Side-chain substitutions in a minibinder against ComK

The target was the ComK protein from Bacillota.

Target sequence: MTNYMYYDYANSKVAKIKEDKIEYENARSMKSYFDKQCLENGSTLEGRKRSFIYLVHKKKYIPITISLSPLRIYFPIAPIKDPSCKWVNFSSIKEILYHKKTCTIIFYDDTCLTCNNSERIKESIHAIYRYLNILNIYPQLPSQPEQP

Starting binder sequence: SKESEEKLQHLFDIVEIWELVKRIYQKRMEKYKGDPEKQRVAFQLFQQEYEAIMKMLEQIKQEMKGKNPELVKLIEANQERIKKEFEEIKKKVQ

In silico complex, binder last:
Amino acid sequence: MTNYMYYDYANSKVAKIKEDKIEYENARSMKSYFDKQCLENGSTLEGRKRSFIYLVHKKKYIPITISLSPLRIYFPIAPIKDPSCKWVNFSSIKEILYHKKTCTIIFYDDTCLTCNNSERIKESIHAIYRYLNILNIYPQLPSQPEQP
Amino acid sequence: SKESEEKLQHLFDIVEIWELVKRIYQKRMEKYKGDPEKQRVAFQLFQQEYEAIMKMLEQIKQEMKGKNPELVKLIEANQERIKKEFEEIKKKVQ
Repeated sequence: MTNYMYYDYANSKVAKIKEDKIEYENARSMKSYFDKQCLENGSTLEGRKRSFIYLVHKKKYIPITISLSPLRIYFPIAPIKDPSCKWVNFSSIKEILYHKKTCTIIFYDDTCLTCNNSERIKESIHAIYRYLNILNIYPQLPSQPEQP
Repeated sequence: SKESEEKLQHLFDIVEIWELVKRIYQKRMEKYKGDPEKQRVAFQLFQQEYEAIMKMLEQIKQEMKGKNPELVKLIEANQERIKKEFEEIKKKVQ
């Protein structure tokens, strides 16, 4: 499972961070990569962004829904114009450890990613849950059985 | 001042995150004992987190330059300590 991605401008590739490796894929940009992923899953990047905006009324840092089944949603942890912006896979998150200004995302494979804006992360997570709730989609929790 | 108090708390949050990042790295190195390729990737990701943490500290330092010289000194002391800790870990991998 990919935990997060960023665009490696030096090599003109998307870097996909996984538990035990970094995979690279050729792409002209992160935007063109997401558009290709959406097209391969029966949608467009523009259509996915417009749907999210319409349903949730979020104006900045719009998560990208590649697929709803299986659930593949990526959200940015920095301004999208930032060339070092990383995009986190919502489905790979085990937990988030919040501090006042920063947070650490812990993935199911126990790797981590430090984020310098805890409020932005909270807003993104809340927006994704609201989006899924509106669509009547309930993410599975495969490693933690719920109490009866 | 209120700005100084907020930046001091921000510094402490980052230091706490550094301790967590180190613990995660140590657990991953133990998990991948006997698997040099996976240990190499674990160290590569750890180094990326180290670099991100040092960048965050540098940003706070620049914001407080000319405003709070005592806080700047505290940030520099923590940058030095974190750098030394990282270099000690790096020696063990090489």

All structures and all effects of sequence changes described here were inferred by computation, not measured.

Round 1. E49I replaced Glu49 in the binder's second helix, which lay against target Leu113 and hydrogen-bonded to both the backbone and side chain of Thr114. The substitution was predicted to weaken binding greatly relative to the starting design. Ile49 touched only target Cys112, and contacts around target Glu19 and Asp20 rearranged. The likely cost was the hydrogen bonding to that strand, which a hydrocarbon side chain cannot supply.

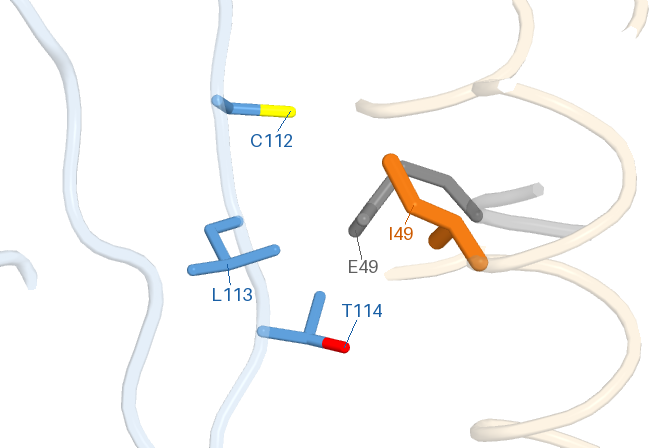
E49I beside target Cys112, Leu113 and Thr114, with the old side chain in gray, the new one in orange and target residues in blue. The close-ups each come from a single predicted structure, whose polar contacts are dashed; the description keeps to bonds found in a majority of the models.

Round 2. E49L exchanged the same glutamate, with its links to target Leu113 and Thr114, for leucine. Predicted engagement of the target fell below that of the starting design, though less steeply than with isoleucine. Leu49 kept the Leu113 contact, which may have softened the loss, but it also left Thr114 without its hydrogen bonds. Glu49 stayed.

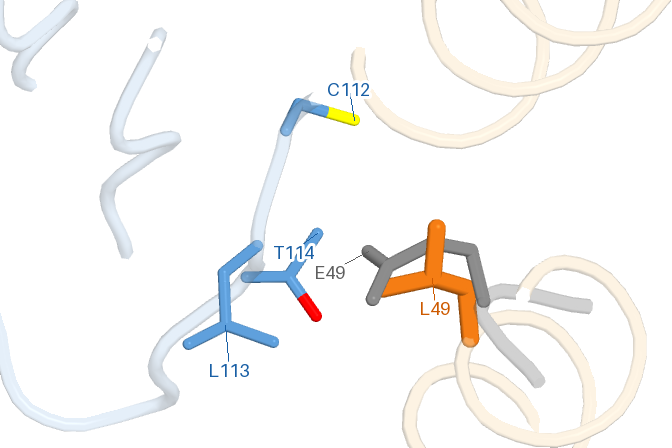
E49L with target Cys112, Leu113 and Thr114.

Round 3. E16L altered binder Glu16, a first-helix residue that rested against target His99. In the prediction, this seemed to hurt binding, and it was dropped. Leu16 made no lasting contact with the target. Glutamate's reach and polarity probably suited the histidine and its lysine-bearing loop better.

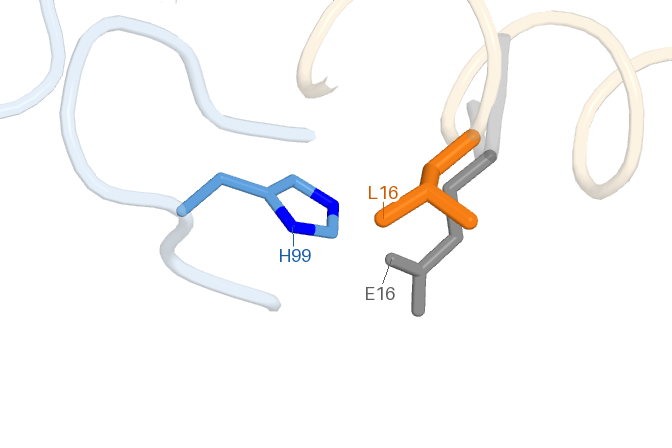
E16L with target His99.

Round 4. R28Y replaced Arg28 in the binder's first helix, which touched target Thr111 and hydrogen-bonded to the backbone of Glu19. Binding was expected to be much weaker, so the starting design remained the best so far. Tyr28 kept only the Thr111 contact. With target Glu19, Asp20 and Asp110 nearby, a flexible, positively charged side chain probably fitted better than a rigid, neutral ring.

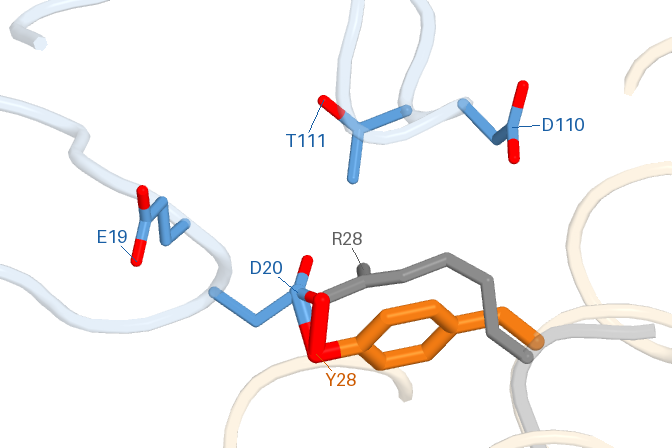
R28Y with target Glu19, Asp20, Asp110 and Thr111.

Round 5. I24S shortened Ile24 in the binder's first helix, where it leaned on target Cys112. Predicted engagement improved, and this became the best design so far. Ser24 hydrogen-bonded to the backbone of target Asp110. Binder Arg28 gave up its bond to the Glu19 backbone but gained contact with Asp110 and a salt bridge to Asp20, while binder Lys31 lost its salt bridge to Glu19. The small hydroxyl side chain probably helped by satisfying a backbone group and leaving more room. The Arg28 salt bridge was a less convincing explanation, since it had also appeared in rounds 1 and 2.

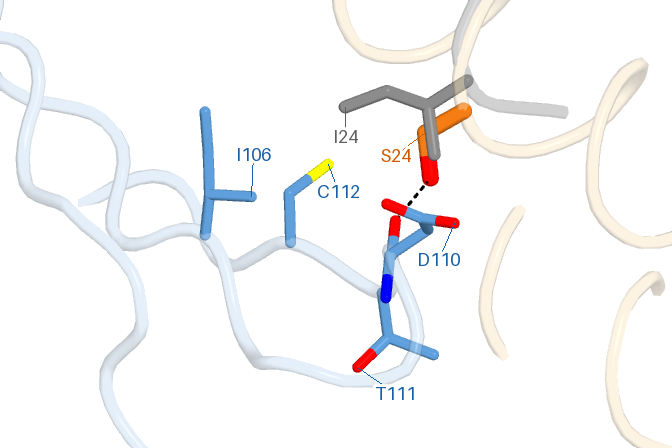
I24S with target Ile106, Asp110, Thr111 and Cys112.

Round 6. L45F, made with Ser24 in place, enlarged Leu45 in the binder's second helix, which sat against target Ile17. It appeared to hurt predicted binding badly and was not kept. Phe45 touched target Ile17, Asp20 and Ile22, but binder Val41 lost its contacts with Lys21 and Ile22, and binder Glu16 parted from His99. Binder Lys7 also came near the like-charged target Lys101, although binder Glu6 gained a salt bridge to Lys100. The ring may have been too bulky, widening its own contacts while shifting the helices.

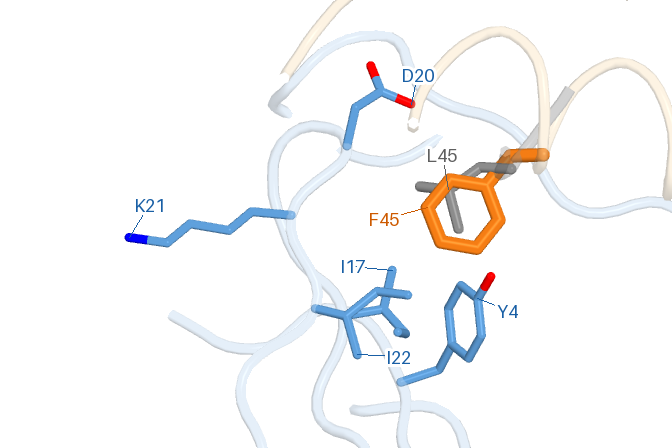
L45F with target Tyr4, Ile17, Asp20, Lys21 and Ile22.

Round 7. I53T changed Ile53 in the binder's second helix, which only grazed target Thr114. The substitution was expected to weaken binding and was set aside. Thr53 had no persistent target contact. So faint a lost contact hardly explained the result; isoleucine may instead have supported the helix or its packing within the binder.

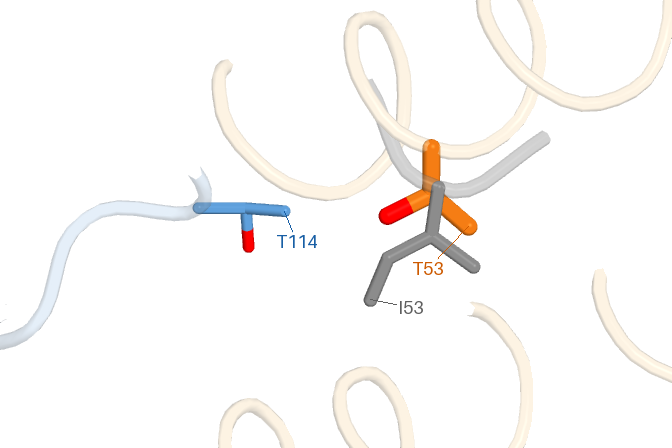
I53T with target Thr114.

Round 8. K38A trimmed Lys38 in the binder's second helix. In the best design so far, it touched target Lys21 and held Glu19 through a salt bridge and a backbone hydrogen bond. Modelled engagement was reduced, and the lysine stayed. Ala38 merely brushed target Asp20. Binder Arg28, Lys31 and Tyr32 picked up bonds to Glu19, but Arg28 lost Asp20 and binder Glu16 lost His99. The neighbors apparently could not make up for a positive charge removed beside this acidic loop.

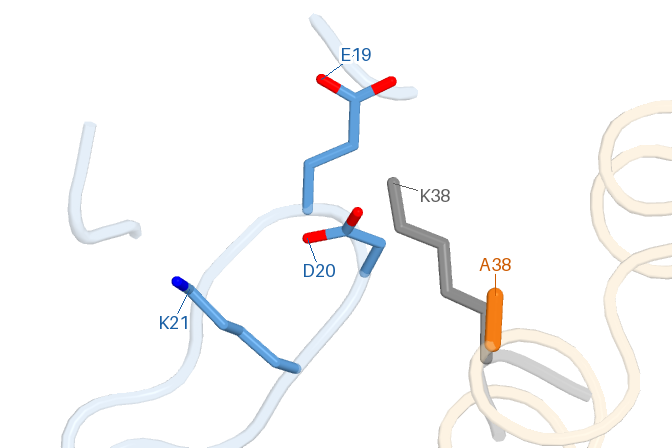
K38A with target Glu19, Asp20 and Lys21.

Round 9. I17Q put an amide in place of the binder's Ile17, which lay in the first helix against target His99 and Thr114. It appeared to help predicted binding, and the design carrying Ser24 and Gln17 became the best so far. Gln17 kept both contacts and added hydrogen bonds to target Thr102 and to the backbones of Cys103 and Cys115. Nearby, binder Gln9, His10 and Asp13 gained interactions with target Lys100 or Asn116, while binder Arg28 and Tyr32 let go of Asp20. An amide can both donate and accept hydrogen bonds, which probably let it satisfy strand backbone groups that isoleucine could only cover.

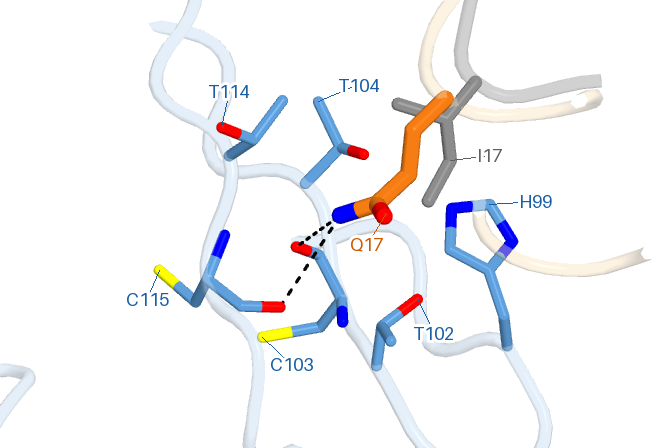
I17Q with target His99, Thr102, Cys103, Thr104, Thr114 and Cys115.

Round 10. E49A cut back binder Glu49, which now formed a salt bridge with target Lys86 in addition to its Leu113 contact and Thr114 hydrogen bonds. Binding was predicted to weaken sharply against the best design so far. Ala49 held no stable contact, and on the other helix binder Asp13 lost interactions with target Lys100, Lys101 and Thr102. Isoleucine, leucine and alanine had all fallen short here, suggesting that the carboxylate anchored the helix in a way nonpolar groups could not.

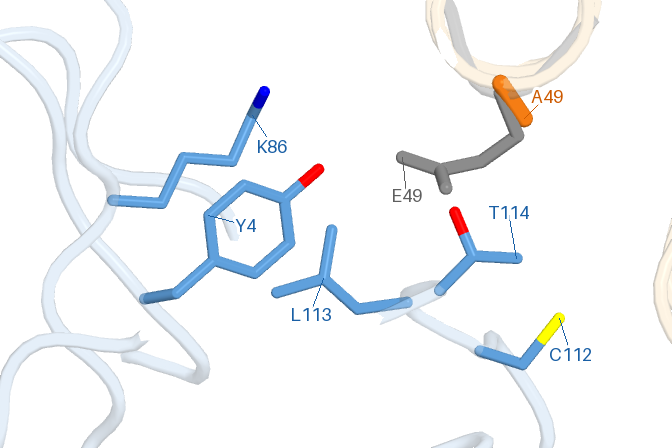
E49A with target Tyr4, Lys86, Cys112, Leu113 and Thr114.

Round 11. L45I moved the branch point of binder Leu45, by then in contact with target Ile17 and Ile22. Predicted engagement was comparable to the best design so far, and leucine was retained. Ile45 kept only the Ile17 contact, while binder Lys27 gained a salt bridge to target Asp110 and binder Val41 reached Asp20. Taken with round 6, this suggested that the hydrophobic patch tolerated a change of shape more readily than added bulk.

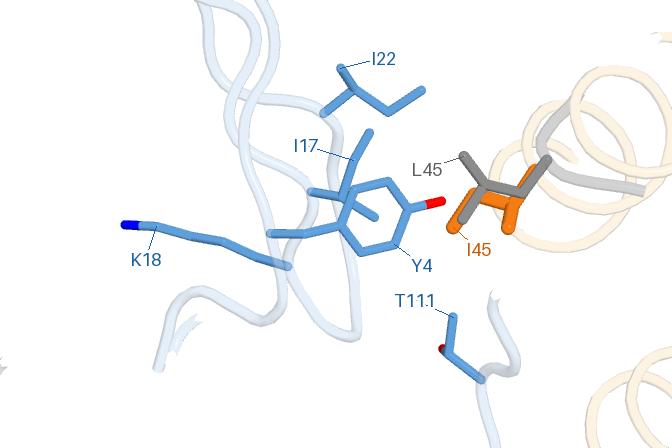
L45I with target Tyr4, Ile17, Lys18, Ile22 and Thr111.

Round 12. Q44L replaced Gln44 in the binder's second helix, which lay alongside target Ile22. The change looked neutral for predicted binding and was not carried forward. Leu44 did not settle against the target, despite the neighboring isoleucine. The original contact probably contributed little.

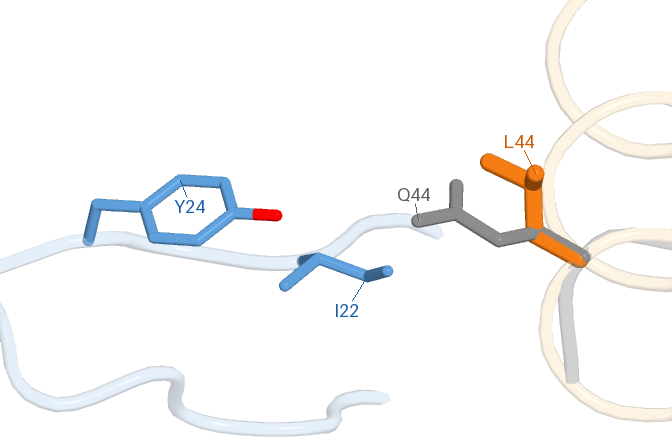
Q44L with target Ile22 and Tyr24.

Round 13. A52E added length and charge at binder Ala52, a second-helix residue just within reach of target Thr114. It was expected to leave binding about as it was, so alanine stayed. Glu52 skimmed target Lys86 and Thr114 without forming a salt bridge. Being near an opposite charge was apparently not enough, perhaps because binder Glu49 already paired with that lysine.

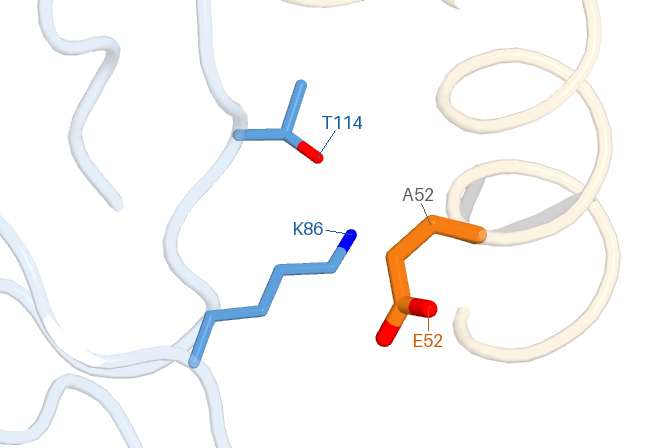
A52E with target Lys86 and Thr114.

Round 14. D13N neutralized Asp13 in the binder's first helix, which nestled against the target loop from His99 to Thr102 and hydrogen-bonded to the backbones of Lys100, Lys101 and Thr102. Predicted engagement declined, and aspartate was kept. Asn13 still touched His99 and Thr102, but of its backbone bonds only that to Lys101 survived; binder Glu16 gained a hydrogen bond to His99. Since the two side chains are similar in size, the loop probably favored the carboxylate's charge and its ability to accept bonds from backbone NH groups.

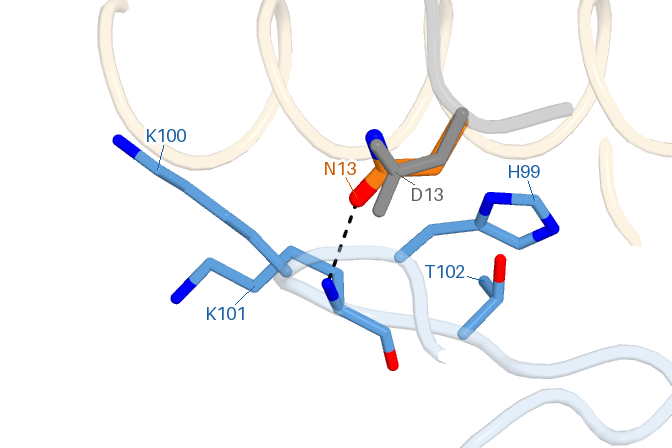
D13N with target His99, Lys100, Lys101 and Thr102.

Round 15. Q48S shortened Gln48 in the binder's second helix, which hydrogen-bonded to target Tyr6. This seemed to make little difference to modelled binding and was not adopted. Ser48 lost the bond and made only glancing contact with target Lys86. The bond to Tyr6 was apparently dispensable, possibly because water could replace it.

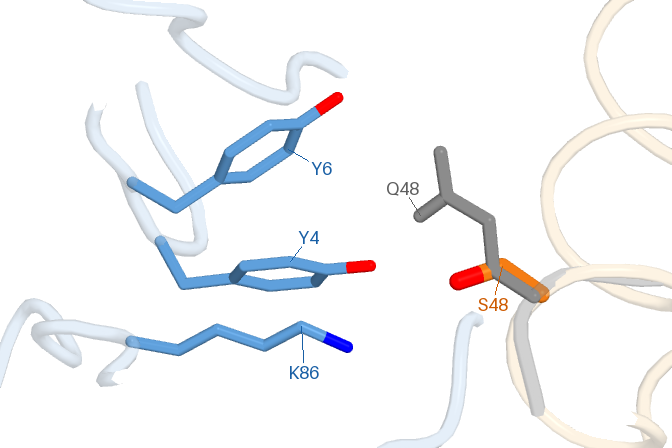
Q48S with target Tyr4, Tyr6 and Lys86.

Round 16. H10L replaced His10 in the binder's first helix, which touched target Lys101 and hydrogen-bonded to Asn116. Binding was predicted to stay about the same, and histidine remained. Leu10 only brushed target Thr102. Binder Asp13 gained a hydrogen bond to Thr102, while binder Gln17 and Met56 lost packing contacts with Thr102 and Asn116, respectively. Either these shifts balanced out or the histidine's contacts mattered little.

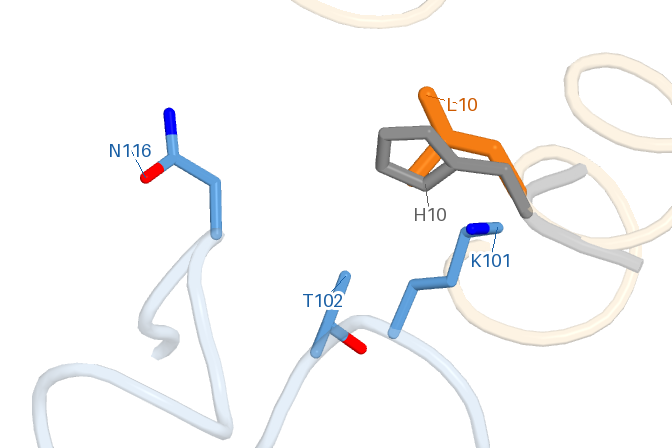
H10L with target Lys101, Thr102 and Asn116.

The best design overall was that of round 9, carrying I24S and I17Q. Its interface was modelled with confidence, and it was predicted to bind far better than the starting design.

Final binder sequence: SKESEEKLQHLFDIVEQWELVKRSYQKRMEKYKGDPEKQRVAFQLFQQEYEAIMKMLEQIKQEMKGKNPELVKLIEANQERIKKEFEEIKKKVQ

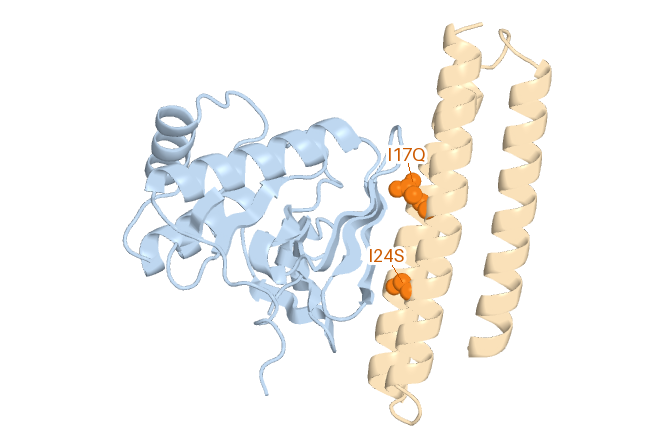
The whole final complex, with the target in pale blue, the binder in pale orange and the side chains that differ from the start as orange spheres.

For this target, the predictions favored polar side chains placed to meet its backbone. On the binder's first helix, that meant aspartate at 13 in the target's His99–Thr102 loop, glutamine at 17 reaching Cys103 and Cys115, and serine at 24 beside Asp110. Glutamate was also preferred to leucine at 16, next to target His99. On the second helix, glutamate at 49 was the clearest requirement, linking target Thr114 and Lys86.

The target's acidic region around Glu19, Asp20 and Asp110 favored long, positive side chains at binder positions 28 and 38, although their exact partners shifted between models. Its Ile17 and Ile22 patch suited a medium aliphatic residue at binder position 45, and isoleucine was preferred to threonine at 53 for reasons the contacts left unclear. Binder positions 10, 44, 48 and 52 each tolerated the one substitution tried, without gain. The predictions argued against aromatic rings at 28 or 45, against removing the charge at 13, 16, 38 or 49, and against assuming that a more hydrophobic interface would bind better.